# Fitting a minibinder to the loops of an activating protein

A phenylalanine sits on a surface loop of the anaerobic ribonucleoside-triphosphate reductase activating protein from Prosthecochloris. That protein was the target here, and a 63-residue minibinder started with both of its helices against the ring. All structures and binding outcomes below were computed, not measured.

Target: MNRVVSATPGELVAHGEKAVSAVLPGGFLKQSFIDWPGHIAAVLYTTGCNMRCVYCHNPGLVRPELIRPYGAAECRRIADWLVGNRNLLDGVVVSGGEPTLQRRLPGFLQWLRSCGFRVKLDTNGTNPQLLEELLHEHLVDAVSMDLKAPLELEAHREVCGRGITSAMVDRISRSLELLQAWDGEVEIRSTLFRPFHDHRAIREMYRSVTGTWTIQSYSPRVTLESMEAAPCEKEDILDMLGAGDDKAVGIRFR

Starting binder: MEEEYERLLRKLEILKREYKEVYKRPDYDSPKNKKKFKDLVKKMKELIRELEKVIEQIERENN

The two are predicted to dock like this:
Amino acid sequence: MNRVVSATPGELVAHGEKAVSAVLPGGFLKQSFIDWPGHIAAVLYTTGCNMRCVYCHNPGLVRPELIRPYGAAECRRIADWLVGNRNLLDGVVVSGGEPTLQRRLPGFLQWLRSCGFRVKLDTNGTNPQLLEELLHEHLVDAVSMDLKAPLELEAHREVCGRGITSAMVDRISRSLELLQAWDGEVEIRSTLFRPFHDHRAIREMYRSVTGTWTIQSYSPRVTLESMEAAPCEKEDILDMLGAGDDKAVGIRFR
Amino acid sequence: MEEEYERLLRKLEILKREYKEVYKRPDYDSPKNKKKFKDLVKKMKELIRELEKVIEQIERENN
């Protein structure tokens, strides 16, 4: 007859439903090999965003009329699955609209770590105060920050919507500074589109990134609001920066 | 069932290490290594599905 000492998994699940619910998730992917390269990771997508990008990966997580956070039952199923399958994964990526809008994000990240997961956070950088707290408390192992435009108000408004303020751009600049000084795993990434990212914009963004700048591939599931917008091509980007080789200029295309 | 779980998990750990080693290479984005990634991912996905089933069975047997 098998004896099972099960208190730890059951306790993790009991706390997990509340932790998962607290970040208002709207999407869950059991495993990904691309959202955290070199890792097998689950991805949890929070709802809500403080940007309205012309290029948005997840409009159902962003537009108020489309947002449908998971209910308690689905959050419980997610928590159960994460606990029961934790040995199959290296970590969890927390993404979404903008996870740092969720005040309970630290508690959720702490729960993930108590399950044994490494944690990667995707962020648009508009909450440097919370980001600094997460780094200081060692609640994240990796951060990927989107740099969507030059660190200028009008450039950000063109890409991210009319609701962008100069205070938000200042916060994004502060987050970039924090992350580039952090000794953890950092990715500063951008998706570049004509005509929003012209020659000047690309040079200004490149100057803002002190380490490797990651240029992310266009996702076919994304809807562009402008019919004339198109992804910038790798060769054109390299030409604009005066480079023959991406590795020589500190750029990673993925 | 726990013996099967542990055996399959060890196989997954071996594949995870190989996956990470290929990603670390300077030529990780070459056509050869892209094919390696695809093959490893396929094997790992199949193994993860099998492990999920074993975990579900263990959980049912423990209730």
């Amino acid at each position: 007859m098998n004896r099972v000492v099960s208190a730890t998994p059951g306790e993790l699940v009991a706390h997990g439903e509340k932790a998962v619910s607290a970040v208002l998730p709207g999407g869950f992917l059991k495993q990904s090999f691309i959202d955290w390269p070199g890792h097998i990771a689950a991805v949890l997508y929070t709802t809500g965003c403080n940007m309205r990008c012309v290029y948005c990966h997840n409009p159902g997580l962003v537009r108020p009329e489309l947002i449908r956070p998971y209910g308690a039952a689905e959050c419980r199923r997610i928590a159960d699955w994460l606990v029961g399958n934790r040995n199959l994964l290296d970590g969890v990526v927390v993404s979404g609209g903008e996870p740092t809008l969720q005040r309970r994000l630290p508690g959720f990240l702490q729960w993930l770590r108590s399950c044994g997961f490494r944690v990667k956070l995707d962020t648009n950088g508009t909450n440097p105060q919370l980001l600094e707290e997460l780094l200081h408390e060692h609640l994240v192992d990796a951060v990927s920050m989107d740099l969507k435009a030059p660190l200028e108000l009008e450039a950000h408004r063109e890409v991210c919507g009319r609701g962008i303020t100069s205070a938000m751009v200042d916060r994004i600049s502060r987050s970039l500074e924090l992350l580039q000084a952090w000794d953890g795993e950092v990715e500063i990434r951008s998706t570049l589109f004509r005509p929003f990212h012209d020659h000047r914009a690309i040079r200004e963004m490149y100057r803002s990134v002190t380490g490797t700048w990651t240029i992310q591939s266009y996702s076919p599931r994304v809807t562009l609001e402008s019919m004339e917008a198109a992804p910038c091509e790798k060769e054109d980007i390299l030409d604009m920066l005066g480079a023959g080789d991406d590795k020589a200029v500190g750029i990673r295309f993925r | 069932m726990e013996e099967e779980y542990e055996r399959l998990l060890r196989k997954l750990e071996i594949l995870k290490r190989e996956y990470k080693e290929v990603y670390k290479r300077p030529d990780y984005d070459s056509p050869k290594n892209k094919k390696k990634f695809k093959d490893l991912v396929k094997k790992m996905k199949e193994l993860i599905r099998e492990l999920e089933k074993v975990i579900e069975q263990i959980e049912r047997e423990n209730n």

In each round, a script mutated the best design so far, called the template. Mutations were carried forward only when predicted binding improved.

## The surface around target Phe33 and Ile40

Round 1 built M44A+K45S from the starting design, giving a stronger predicted binder and a new template. Binder Met44 had rested on target Phe33 and Ile40, while alanine reached only Phe33. Lys45 had also leaned on that ring, which serine merely brushed. Smaller side chains may have let the helices settle, since binder Lys16 and Tyr19 gained hydrogen bonds to the target backbone.

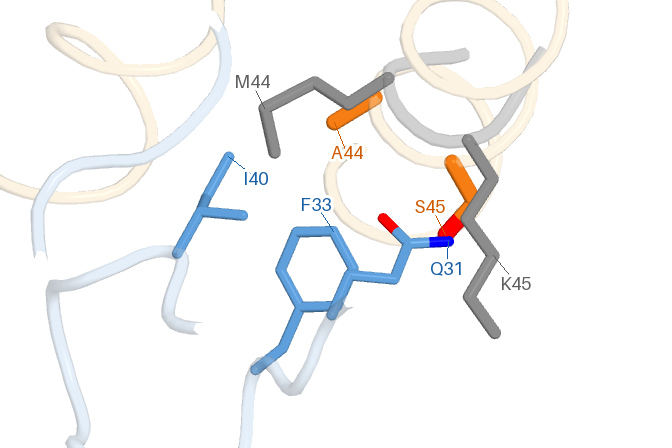
M44A+K45S, with old side chains in gray, new ones in orange, and target Gln31, Phe33 and Ile40 in blue. The close-ups each come from a single predicted structure, whose polar contacts are dashed; the description keeps to bonds found in a majority of the models.

In round 2, K16R+V22T+I48F strengthened the modelled association and joined the template. Arg16 kept lysine's salt bridge to target Asp90 and moved a backbone hydrogen bond from target Leu88 to Leu89. Phe48 left target Ile40 but spread across Lys30, Gln31, Trp81, Leu88 and Leu89, a largely greasy patch suited to a ring. Position 22 made no lasting contact either way.

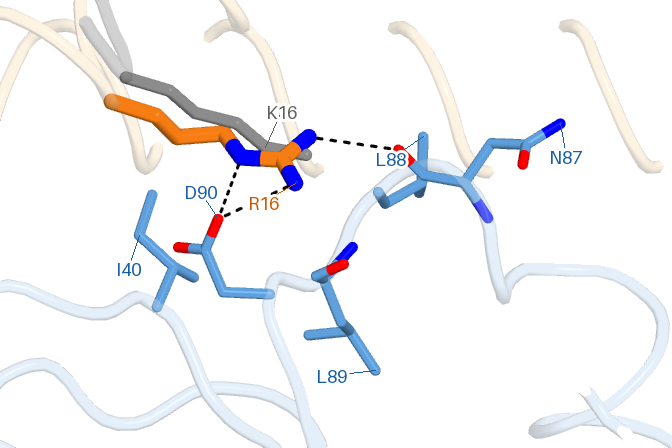
K16R beside target Ile40, Asn87, Leu88, Leu89 and Asp90.

## Target Lys30 and Trp81

With Y5H+D29P+E52K, the round 3 binder likely ranked far below the template. It had no reliable modelled placement. In the template, Tyr5 hydrogen-bonded to target Asn87, Asp29 paired with target Lys234, and Glu52 joined a salt bridge to target Lys30 with a hydrogen bond to Trp81. Facing Lys30 with another lysine plausibly turned attraction into repulsion.

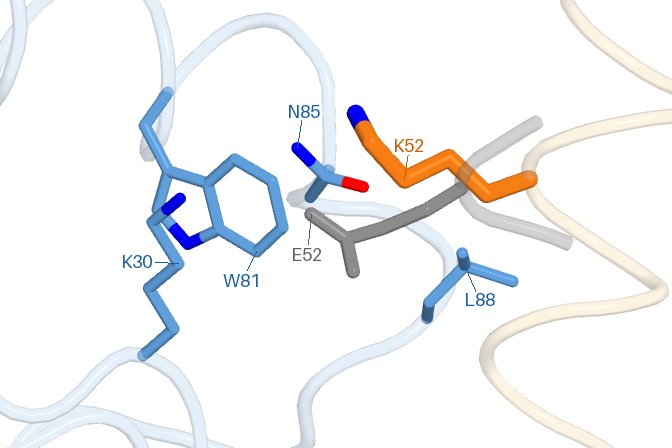
E52K beside target Lys30 and Trp81.

Following D27E+E52Y in round 4, predicted binding was severely impaired. Tyr52 still touched target Trp81 and hydrogen-bonded to Gln31, but the salt bridge vanished, and binder Phe48 slipped off target Lys30 and Trp81. Position 27 had no stable contact before or after, making E52Y the likelier cause.

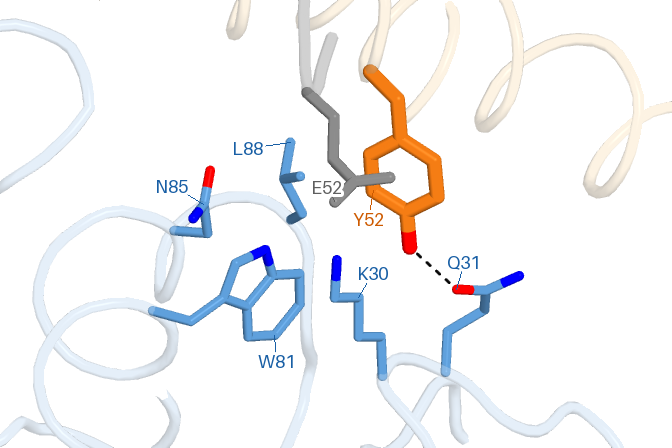
E52Y beside target Lys30, Gln31 and Trp81.

Round 5's D29Y+L51I+E52A appeared to disfavor modelled binding strongly. No dependable arrangement emerged, so the new contacts were unknown. The mutations removed the acidic partners of target Lys234 and Lys30 and reshaped a side chain that had lain against target Leu88.

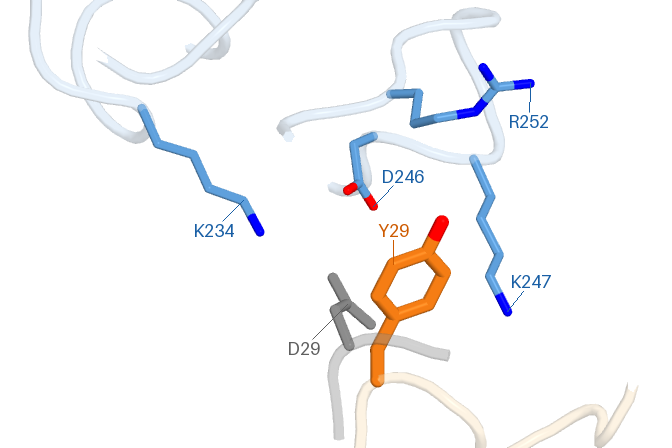
D29Y beside target Lys234, Asp246, Lys247 and Arg252.

## The binder's aromatic side chains

Round 6 built Y19F+Y23S+E46V from the template, giving a weaker predicted binder. Phe19 still lay against target Phe33 but lacked the hydroxyl that had bonded to its backbone. Ser23 gave up tyrosine's packing against target Pro37, Gly38 and Arg252. Position 46 stayed out of the interface.

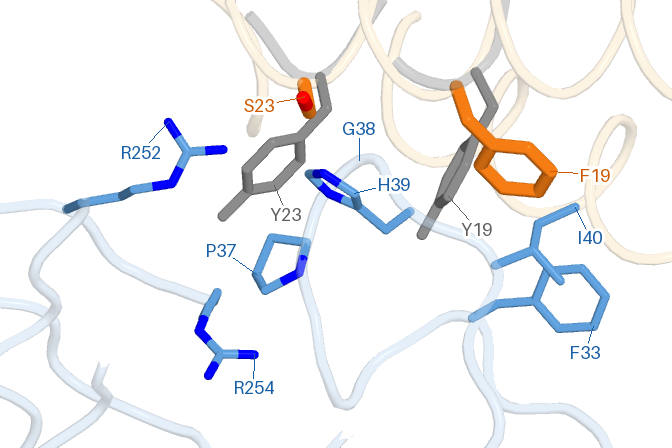
Y19F+Y23S beside target Phe33, Pro37, Gly38 and Arg252.

In round 7, Y28W+F48N greatly weakened the computed association. The binder could not be placed with confidence. Small, polar asparagine was probably a poor cover for the patch beneath binder Phe48, though replacing Tyr28, which had touched target Arg252 and bonded to the Phe253 backbone, may also have mattered.

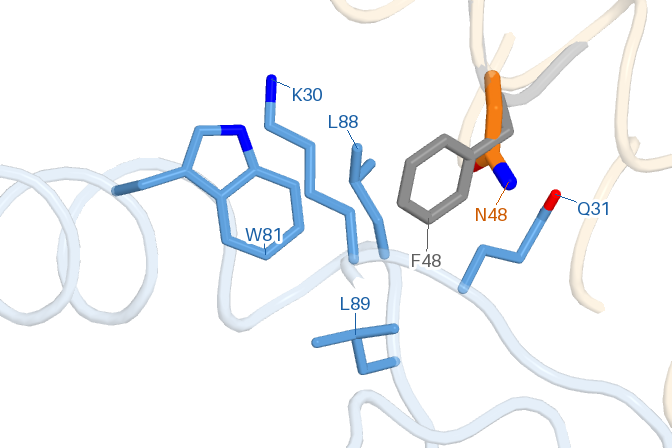
F48N, laid onto the template's pose, beside target Trp81, Leu88 and Leu89.

With P26E+F48R in round 8, expected binding fell far below the template's. Arg48 kept contact with target Gln31 but lost Trp81, Leu88 and Leu89, and brought positive charge close to target Lys30. Glu26 only grazed target Lys247, to which Pro26 had made a backbone hydrogen bond.

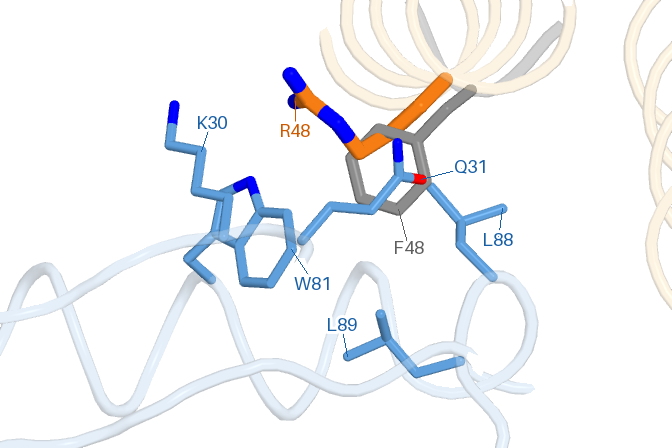
F48R beside target Lys30, Gln31 and Trp81.

## Along the binder's first helix

Following Y5G+R16V in round 9, the modelled complex showed much poorer binding. Gly5 lost the hydrogen bond to target Asn87, and glycine also tends to loosen helices. Val16 still touched target Ile40, but its short, uncharged side chain could supply neither arginine's backbone bonds nor its salt bridge.

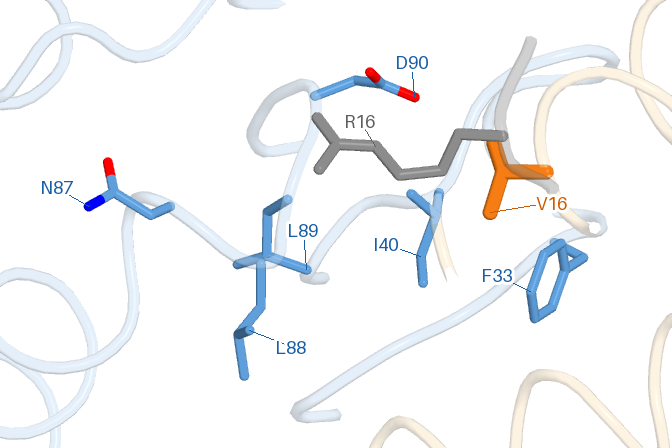
R16V beside target Ile40, Asn87, Leu89 and Asp90.

Round 10's L12Q+Y19F+A44E appeared to work against predicted binding. Gln12 kept leucine's contact with target Leu88 and bonded to its backbone, while Glu44 added a bond to target Gln31. These gains may have been outweighed by Phe19's missing hydroxyl, or by exchanging alanine for a charge beside nonpolar target Phe33 and Ile40.

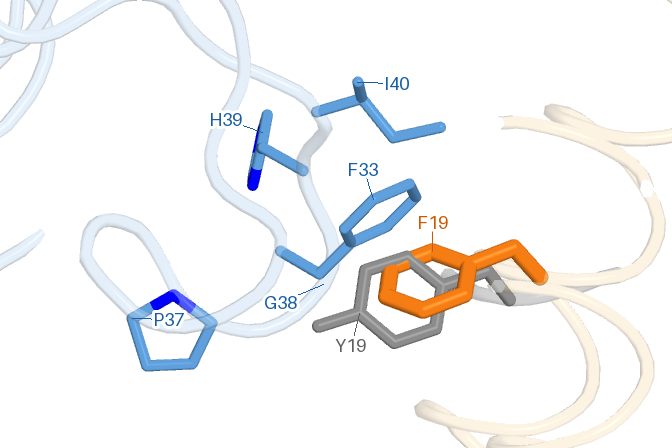
Y19F beside target Phe33, Gly38, His39 and Ile40.

The Y19F+Y23H+Y28I variant of round 11 was predicted to bind more weakly than the template. Phe19 again lost the bond to the target Phe33 backbone. His23 preserved much of tyrosine's contact, but Ile28 scarcely reached target Arg252, and the binder shifted. The recurring declines with Y19F suggested that the hydroxyl mattered, although it was never removed alone.

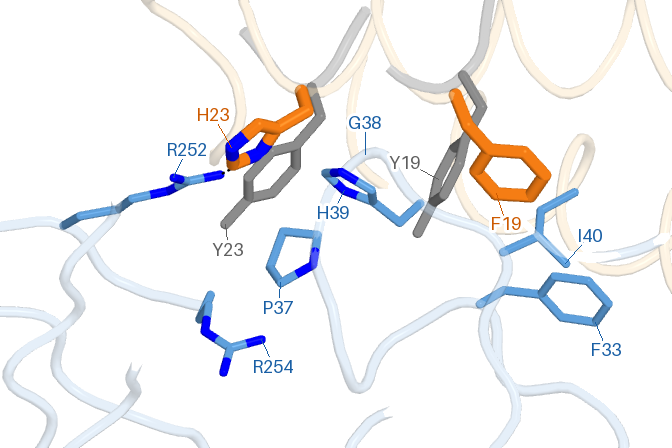
Y19F+Y23H beside target Phe33, Pro37, Gly38 and Arg252.

In round 12, R16V+Y28A+E52L weakened the modelled association. Val16 retained only target Ile40, Ala28 lost hold of the target, and the binder moved. Leu52 lay against target Lys30 and Trp81 without glutamate's polar bonds. The contacts did not explain why this loss was milder than round 9's.

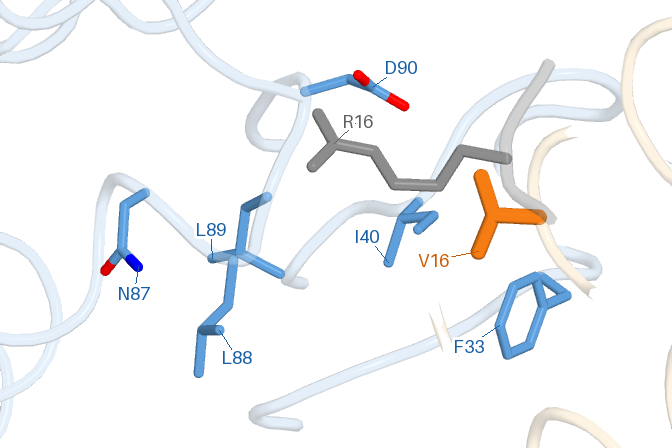
R16V beside target Ile40, Leu88, Leu89 and Asp90.

With Y5V+L12F+A44G, round 13's design likely ranked far beneath the template as a binder. Phe12 added target Ile40 to leucine's Leu88 contact, but Val5 lost target Asn87 and Gly44 hardly met target Phe33. Binder Arg16 also let go of target Leu89. No single mutation could be blamed.

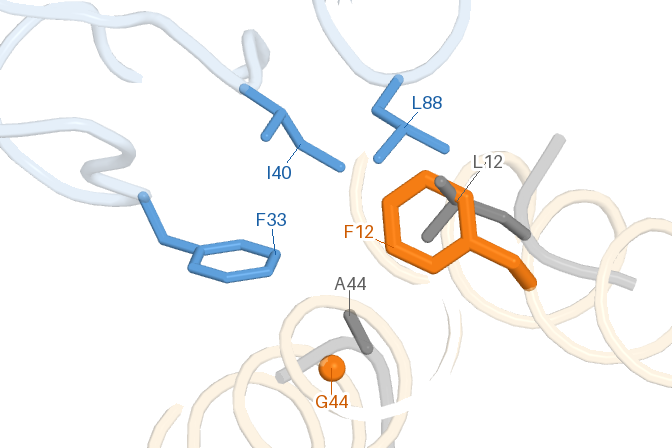
L12F+A44G beside target Phe33, Ile40 and Leu88.

Following L12Y+F37I+E59R in round 14, predicted binding improved, and the variant became the template. Tyr12 covered target Ile40 and Leu88, as phenylalanine had, and bonded to the Leu88 backbone, as glutamine had. Binder Lys20 also paired with target Asp90, though that had happened in weaker variants too. Neither Ile37 nor Arg59 held a steady contact, so Tyr12 seemed the likeliest contributor.

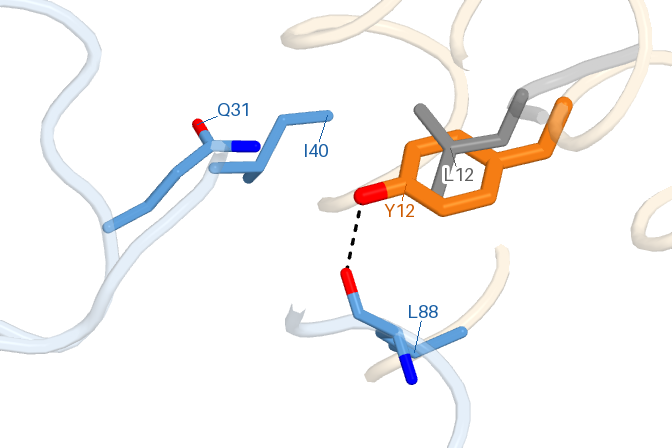
L12Y beside target Gln31, Ile40 and Leu88.

## The target's Gly84 to Asp90 stretch

Round 15's K20Y+Y23S+K38A appeared roughly neutral for predicted binding and was not kept. Tyr20 traded the salt bridge with target Asp90 for contact with His39. Ser23 lost target Pro37 and only skimmed Gly38, while binder position 38 remained uninvolved. Either the lost contacts were dispensable or new ones compensated.

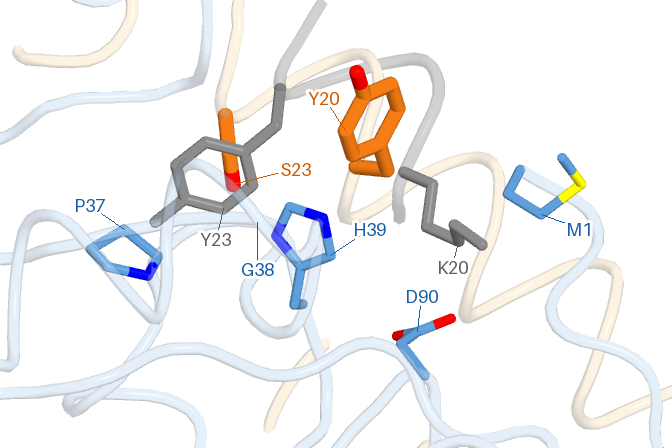
K20Y+Y23S beside target Pro37, Gly38, His39 and Asp90.

In round 16, Y12F+F48Q+L51A sharply weakened the computed association. Phe12 kept its packing but lost the bond to the target Leu88 backbone. Gln48 bonded to target Gln31 and touched Trp81, yet no longer covered Leu88 or Leu89. Ala51 still met target Leu88, with a smaller side chain. Binder Arg16 lost its bonds to the target backbone as well.

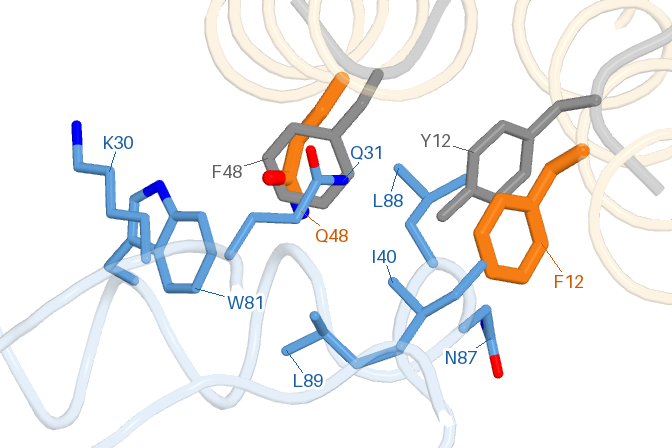
Y12F+F48Q beside target Gln31, Ile40, Trp81, Leu88 and Leu89.

With K20Q+D29Q+I55N in round 17, the binder likely ranked alongside the template, which stayed in place. Gln20 replaced the salt bridge to target Asp90 with a hydrogen bond, and Gln29 gave up the pairing with target Lys247. Asn55 exchanged packing on target Asn85 and Leu88 for hydrogen bonds to Asn85 and the Gly84 backbone, perhaps an even trade.

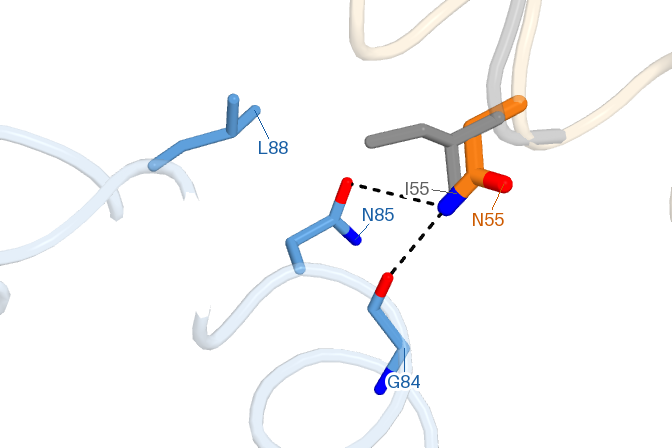
I55N beside target Gly84, Asn85 and Leu88.

## The whole interface

The best design came from round 14 and carried L12Y+K16R+V22T+F37I+M44A+K45S+I48F+E59R. It was predicted to bind far better than the start, with a confidently modelled interface.

Final binder: MEEEYERLLRKYEILRREYKETYKRPDYDSPKNKKKIKDLVKKASELFRELEKVIEQIRRENN

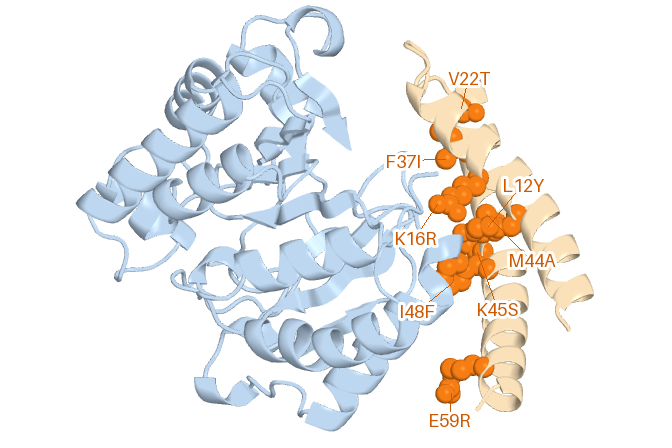
The final complex, with the target in pale blue, the binder in pale orange and the changed side chains as orange spheres.

The predictions favored nonpolar packing combined with well-placed polar bonds, although grouped mutations left each position's role an inference. On the binder's first helix, that meant tyrosines at 12 and 19 to pack and bond to the target backbone, Tyr5 for target Asn87, and Arg16 for target Asp90 and the backbone nearby. On the second, it meant small Ala44 and Ser45 beside target Phe33, aromatic Phe48 over target Trp81, Leu88 and Leu89, and acidic Glu52 facing target Lys30. Binder positions 20, 23, 29 and 55 seemed more forgiving.

The predictions disfavored variants with a polar or charged residue at binder position 48, a replacement for Glu52 or Tyr5, valine at 16, glycine or glutamate at 44, or phenylalanine where Tyr12 or Tyr19 could offer a hydroxyl.